# Side-chain changes in a nanobody against a LuxR family regulator

The target was a LuxR family transcriptional regulator from Enterobacterales, possibly a single domain of the full protein.

Target sequence: MNIENKHLELSCSGFGDKFLKYFDWNDIDVTYSRVDLINHSVRTISSNYNWVLMVWDDDLDKKVKERLIPGIQYWNNYSAEFQKTLSKTDKKEMKVDFCTQYGGVYEITSINSRKKFSSNELLELYKLRAVISDYSQHVWKDNENIILPLRADISLSQQIEDNNRDILDFHHYMRFGNIRFTRKEMITIRLLLSHCRVKEISYIQGCSEATENKRILRIKEKLGCSYTSPSGLFQALKENGITLACLESLVSYP

Starting nanobody (VHH): AVQLQASGGGFVQPGGSLRLSCAASGFTKLFGYDGWFRQAPGKEREFVSSINRGGTTTNYADSVKGRFTISRDNSKNTVYLQMNSLRAEDTATYYCAKITLLLDGSERYYWGQGTQVTVSS

Backbone model:
């Protein structure tokens, strides 16, 4: 399908400019897509507009169902049509998808690279998905002209059943009963449950230890355990049904 | 632990040149950029120059454009600032930094120790 569109081109140029100082666009492309099975629509943005055009010209959007599996998938494991299109770019040494599901909505952050990435590089990219998503959603908020058709035949009920996930809120909040946590608080909780120390959490979150301690205090306040030990915090999290497995089900999108 | 060591500062006459170096150890972030900043006595730290990981995108403060050149050697994990046509107003402590993008879209700075540059007529 020819999807040439000035608004799409400008959005891709803006995406490239936004992240230019953090990435080397000679070595990688970053593409972010939102596949909405409820409204039967697709939104896409990339550091490489021409790559987006090529994917749609080759009708790969019609085979998107292979990509709608939460987690990490490599294009080398997809059907032959994906391999044929991938051969048309020099950034083909690695093509990886990071997929996150929120009910009937799937988000895919996809990387083309001239080099294979180490596990540390993949983890770093995985963490940056939140920044890429936030920027892209801001760009899309005011631009209906970049909505693309969902041409794949996908059963919403089958896809939801296979993934067993609830729709997550894009407004940066997560709920556990009557308790609401911000995205930064959820990341802190996930790292605490993974036994990271405050110093490590502050390093990963890019803040001072004092800032991270304030965030932990707010988490304790919301749980009603403001003056408890670290073991008391873990107990309060368990009592409210907040476990690592639960968090990965609800915050797989960082 | 991240350690950045800036070196190559010194005393120089107006019109002279210096080359600053910033060697890094313990830094494992792969996406981000490197920068040079300077601080004159009684002033706030100001941006001088930056370079991305690939070395393909550089930025300069207007006050140093055409006179300063940033570069990097990835094999040595070292960033350089070639300073030519130095002026008295370039007198400052020069700091290198590595800058990473955080989950909330803000930047984290990892600072090196400063090296003094003094330009005196």
């Amino acid at each position: 399908m020819n999807i040439e569109n000035k608004h799409l081109e400008l959005s891709c140029s803006g995406f490239g400019d936004k992240f230019l100082k953090y990435f080397d666009w000679n070595d990688i492309d970053v593409t972010y897509s939102r596949v909405d099975l409820i409204n039967h629509s697709v939104r896409t943005i990339s550091s490489n507009y021409n790559w987006v055009l090529m994917v749609w010209d080759d009708d790969l959007d019609k085979k998107v169902k292979e990509r709608l599996i939460p987690g990490i998938q490599y294009w080398n494991n997809y059907s032959a049509e994906f391999q044929k299109t991938l051969s048309k770019t020099d950034k083909k040494e690695m093509k990886v998808d990071f997929c996150t599901q929120y009910g009937g909505v799937y988000e895919i952050t996809s990387i083309n690279s001239r080099k294979k990435f180490s596990s540390n590089e993949l983890l770093e990219l995985y963490k940056l998905r939140a920044v890429i998503s936030d920027y892209s959603q801001h760009v899309w908020k005011d631009n209906e002209n970049i909505i693309l058709p969902l041409r794949a035949d996908i059963s919403l009920s089958q896809q939801i059943e296979d993934n067993n996930r609830d729709i997550l809120d894009f407004h940066h909040y997560m709920r556990f009963g009557n308790i609401r946590f911000t995205r930064k608080e959820m990341i802190t909780i996930r790292l605490l449950l993974s036994h990271c120390r405050v110093k490590e959490i502050s390093y990963i979150q890019g803040c001072s230890e004092a800032t991270e301690n304030k965030r932990i205090l707010r988490i304790k306040e919301k749980l009603g355990c403001s003056y408890t030990s670290p073991s008391g915090l873990f107990q309060a999290l368990k009592e409210n049904g907040i476990t690592l497995a639960c968090l990965e089900s609800l915050v797989s999108y960082p | 632990a991240v350690q950045l060591q800036a070196s190559g500062g010194g005393f120089v006459q107006p019109g002279g040149s210096l080359r600053l170096s910033c060697a890094a150890s313990g830094f494992t972030k792969l996406f981000g950029y490197d920068g040079w900043f300077r601080q004159a006595p009684g002033k706030e730290r100001e941006f001088v120059s930056s370079i991305n990981r690939g070395g393909t995108t550089t930025n300069y403060a207007d006050s140093v454009k055409g006179r300063f050149t940033i570069s990097r050697d990835n094999s040595k994990n070292t960033v350089y600032l070639q300073m030519n046509s130095l002026r008295a107003e370039d007198t400052a402590t020069y700091y290198c930094a590595k800058i990473t993008l955080l989950l909330d879209g803000s930047e984290r700075y990892y600072w090196g120790q400063g090296t003094q540059v003094t330009v005196s007529s």

The site spanned two mostly helical stretches of the target, Phe19 to Asp24 and Phe117 to Val131, where aromatic and aliphatic side chains lay among charged ones. Numbering is sequential along each chain and follows no antibody scheme. All structures and shifts in binding were computed, and none was checked by experiment.

## Y110E

Binder Tyr110, in CDR3, made no consistent target contact before it became glutamate. The variant ranked far lower than the starting design, the initial baseline, and could not be placed reliably on the target. Contacts did not explain this, though the ring may have supported its own loop.

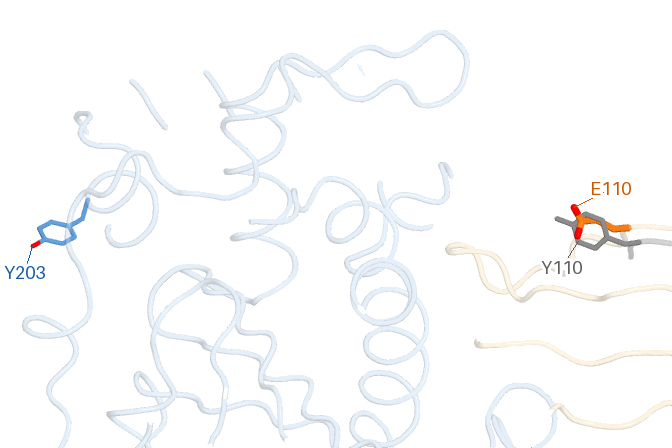
Y110E is shown near target Tyr203, with the old side chain gray, the new one orange and target residues blue. These views use one predicted model apiece and draw its polar contacts as dashes; a bond that most other predictions lack is treated as absent in the text.

## N52G

In CDR2, binder Asn52 lay against target Lys21 and hydrogen-bonded to the backbone of target Phe23. With glycine there, the nanobody was predicted to bind more tightly and became the baseline.

Gly52 only grazed Lys21, but binder Arg53 gained a backbone-to-backbone hydrogen bond with that lysine and settled against target Tyr22 and Phe23. Removing the side chain probably let the two backbones meet.

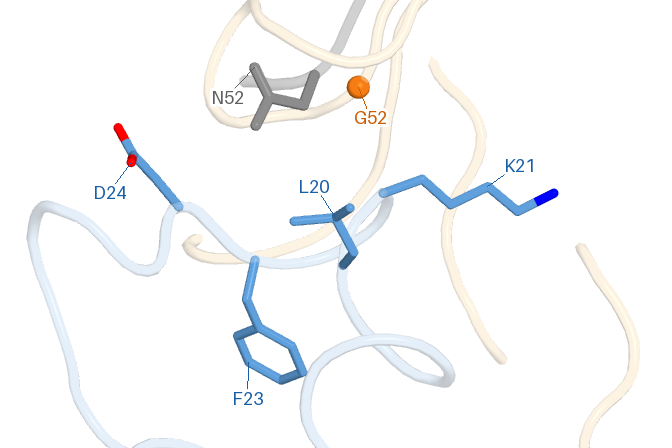
N52G is shown with target Leu20, Lys21, Phe23 and Asp24.

## G105A

Alanine replaced CDR3 Gly105, which had brushed target Val131. Predicted binding was much weaker, with no dependable bound arrangement. Glycine can adopt backbone angles that other residues resist, and the loop may have needed them.

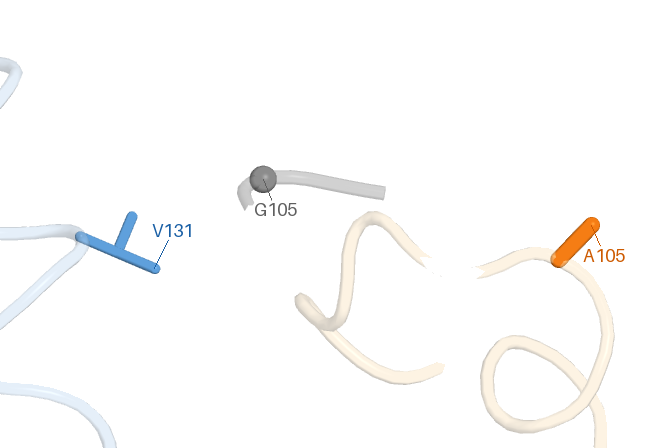
G105A is overlaid on the baseline pose beside target Val131.

## G52P

Binder Gly52, in faint contact with target Lys21, became proline. This variant ranked lower than the baseline. Proline rested on Lys21 and binder Phe31 gained a backbone hydrogen bond to target Glu124, but binder Arg53 lost its packing against target Tyr22, Phe23 and Asp24. The rigid ring probably displaced its neighbor.

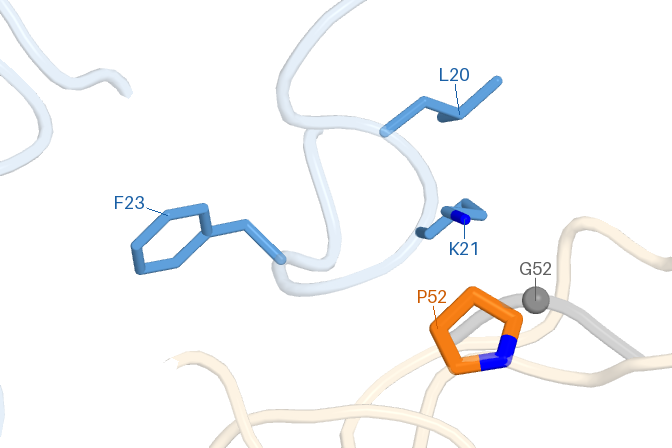
G52P is shown with target Leu20, Lys21 and Phe23.

## G52S

Serine added a small polar side chain to binder Gly52, beside target Lys21. The nanobody was predicted to bind more weakly. Contacts were essentially unchanged and offered no explanation, although the loop may have favored glycine's flexibility.

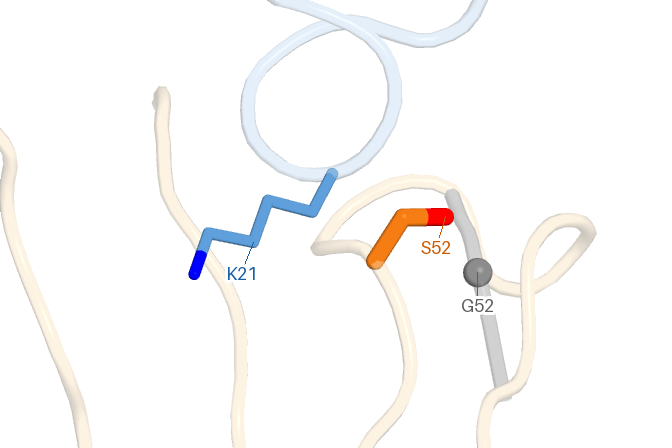
G52S is shown with target Lys21.

## L101K

CDR3 Leu101, nestled among target Phe19, Tyr22, Leu128 and Val131, was changed to lysine. The variant ranked far lower, and its position on the target was uncertain. Burying a charge in this hydrophobic patch was probably costly.

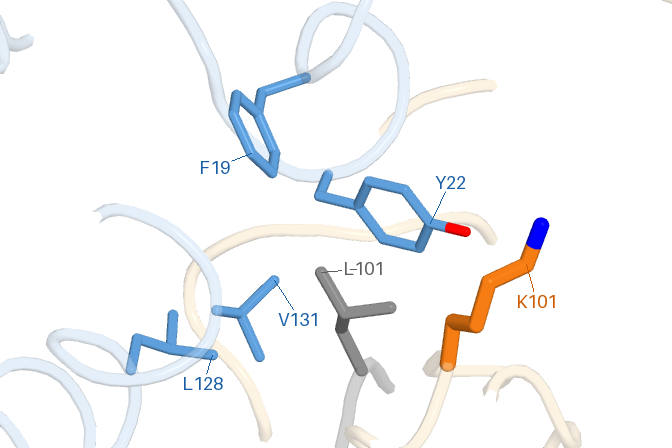
L101K is overlaid on the baseline pose with target Phe19, Tyr22, Leu128 and Val131.

## L101W

Tryptophan replaced binder Leu101 against the same hydrophobic patch. Modelled binding was much weaker than the baseline's, and no trustworthy complex emerged. The double ring was probably too bulky, suggesting that shape mattered alongside hydrophobicity.

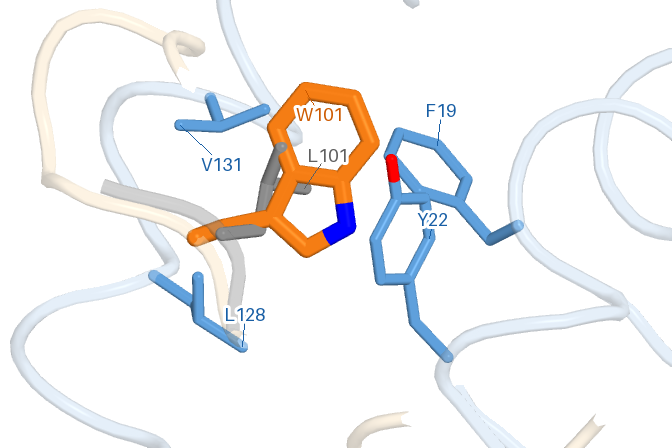
L101W is overlaid on the baseline pose with target Phe19, Tyr22, Leu128 and Val131.

## F31T

In the baseline, CDR1 Phe31 touched target Phe23, Glu124 and Leu128. A threonine variant ranked about the same and was not kept. Thr31 retained those partners and hydrogen-bonded to Glu124 through both backbone and side chain, perhaps offsetting the lost hydrophobic surface.

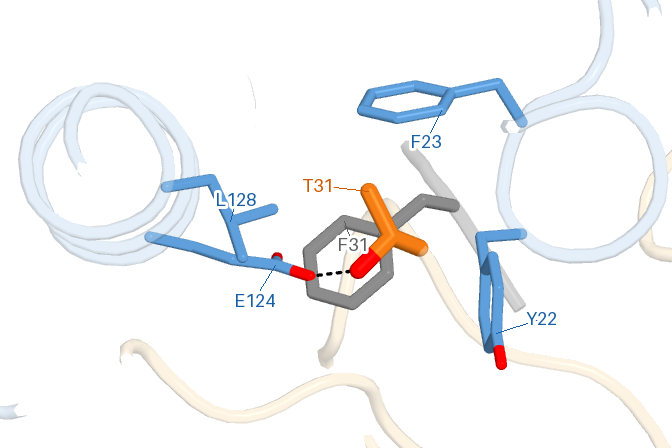
F31T is shown with target Tyr22, Phe23, Glu124 and Leu128.

## G32T

CDR1 Gly32, whose backbone hydrogen-bonded to that of target Tyr22, became threonine. Predicted binding hardly moved, so glycine stayed.

Thr32 only skimmed target Lys21 and Tyr22. Binder Arg53 lost contact with target Asp24, and binder Glu107 lost its salt bridge to target Lys21. The contacts did not reveal why these losses were tolerated.

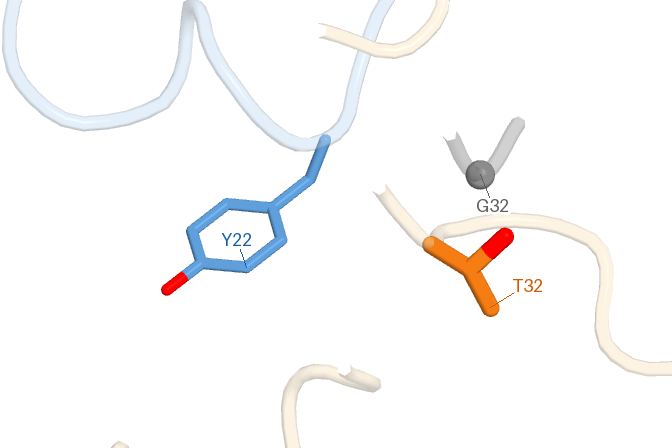
G32T is shown with target Tyr22.

## L102F

Phenylalanine replaced CDR3 Leu102, which had just reached target Val131. The variant ranked far lower and had no convincing placement. So light a contact could not account for this, but the ring may have disturbed the loop's shape.

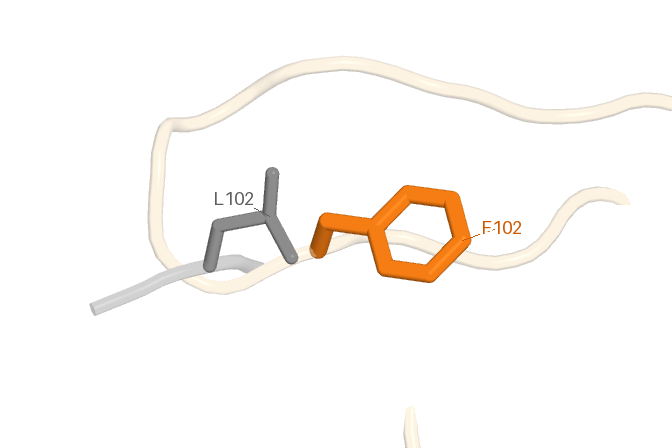
L102F is shown with no target residue near enough to draw.

## G52A

Alanine added one methyl group to binder Gly52, at the edge of target Lys21. Weaker binding was predicted.

The nanobody shifted, and its Phe31 gained a backbone hydrogen bond to target Glu124. However, the backbone bonds from binder Gly32 to target Tyr22 and binder Arg53 to target Lys21 disappeared, as did Arg53's packing against Tyr22. Like asparagine, proline and serine, alanine apparently suited this loop less well than glycine.

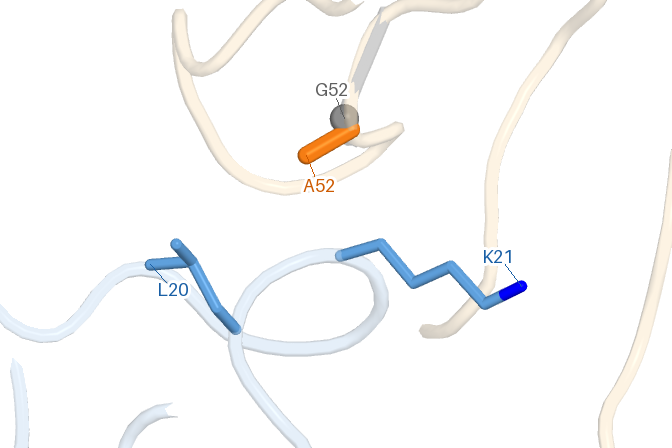
G52A is shown with target Leu20 and Lys21, with the old binder overlaid on the new pose.

## F31V

Valine took the place of binder Phe31 against target Phe23, Glu124 and Leu128. This variant ranked higher, and N52G/F31V became the baseline.

Val31 kept those contacts, added target Tyr22 and formed a backbone hydrogen bond to Glu124. A compact side chain may have seated CDR1 more closely. Threonine has a similar shape but brought no gain, so valine's nonpolar surface probably also mattered.

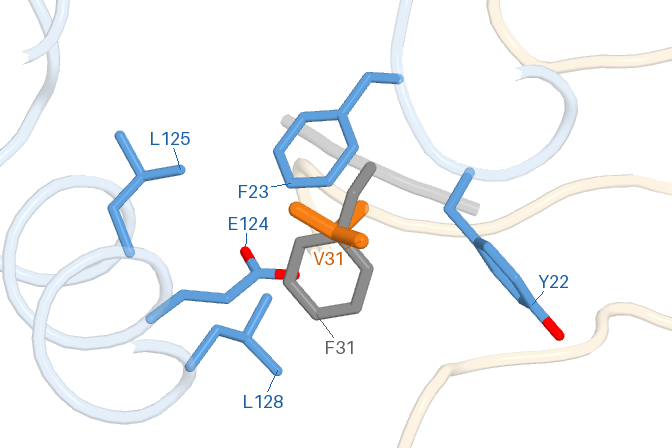
F31V is shown with target Tyr22, Phe23, Glu124, Leu125 and Leu128.

## G32I

Binder Gly32, paired with the backbone of target Tyr22, became isoleucine. The nanobody was predicted to bind far more weakly and could not be positioned with confidence. There may have been room for threonine but not the larger isoleucine, although the two were tried beside different residues at binder position 31.

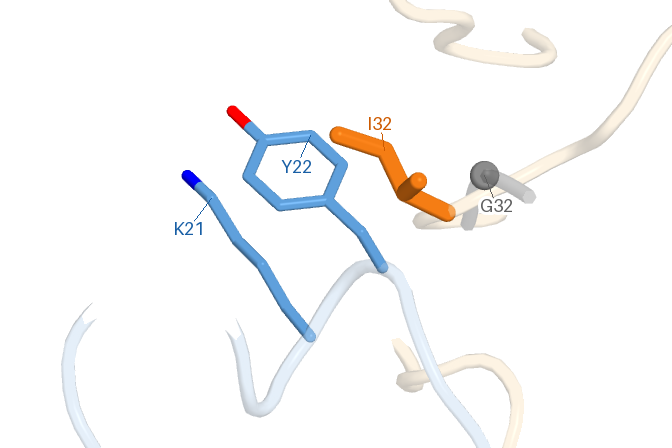
G32I is overlaid on the baseline pose with target Lys21 and Tyr22.

## R53M

CDR2 Arg53 bonded to the backbone of target Lys21 and lay across target Tyr22, Phe23 and Asp24. With methionine there, the variant ranked lower. Met53 preserved these contacts, but binder Val31 lost its backbone hydrogen bond to target Glu124. That loss, or the removal of positive charge near Asp24, may have been responsible.

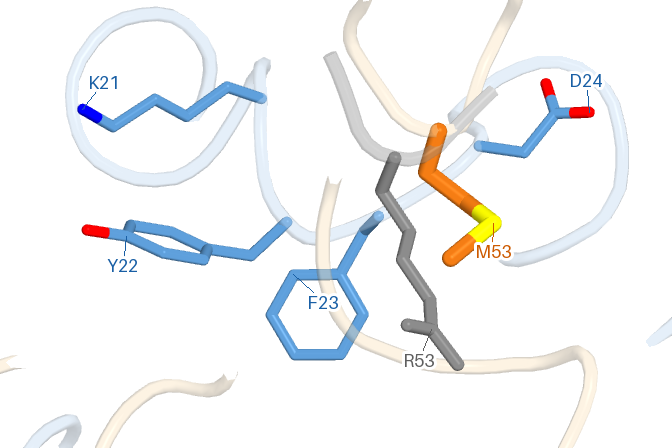
R53M is shown with target Lys21, Tyr22, Phe23 and Asp24.

## L103P

CDR3 Leu103, which leaned on target Lys127 and Leu128, became proline. Tighter binding was predicted, and the change was kept. Pro103 packed against Lys127 alone, so contacts did not explain the gain. Proline restricts the backbone and may have held the loop in its bound shape.

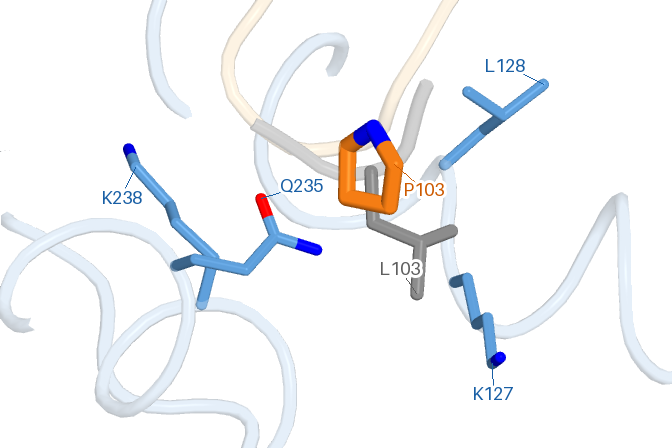
L103P is shown with target Lys127, Leu128, Gln235 and Lys238, with the old binder overlaid on the new pose.

## N52G/F31V/L103P

The best design overall carried these three changes and ranked far higher than the start, with a confidently modelled interface.

Final sequence: AVQLQASGGGFVQPGGSLRLSCAASGFTKLVGYDGWFRQAPGKEREFVSSIGRGGTTTNYADSVKGRFTISRDNSKNTVYLQMNSLRAEDTATYYCAKITLLPDGSERYYWGQGTQVTVSS

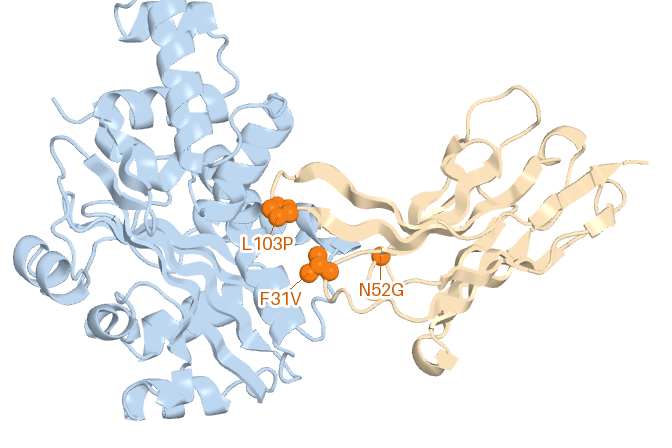
The whole complex is shown with the target pale blue, the binder pale orange and N52G/F31V/L103P as orange spheres.

## What this target wants from a binder

The predictions favored modestly sized nonpolar side chains against the target's hydrophobic surface: binder Leu101 among target Phe19, Tyr22, Leu128 and Val131, and binder Val31 beside target Phe23 and Leu128. Backbone hydrogen bonds joined binder Leu30 and Val31 to target Glu124, binder Gly32 to target Tyr22, and binder Arg53 to target Lys21. In the binder, glycine was preferred at 52, arginine over methionine at 53, and proline over leucine at 103. Binder Tyr33 and Glu107 also engaged target Lys21 and Tyr22, but were never varied.

The predictions disfavored every side chain tried at binder position 52, charge or extra bulk at 101, and isoleucine at 32. They also favored leaving binder Leu102, Gly105 and Tyr110 alone, since residues with little or no target contact may still have shaped CDR3.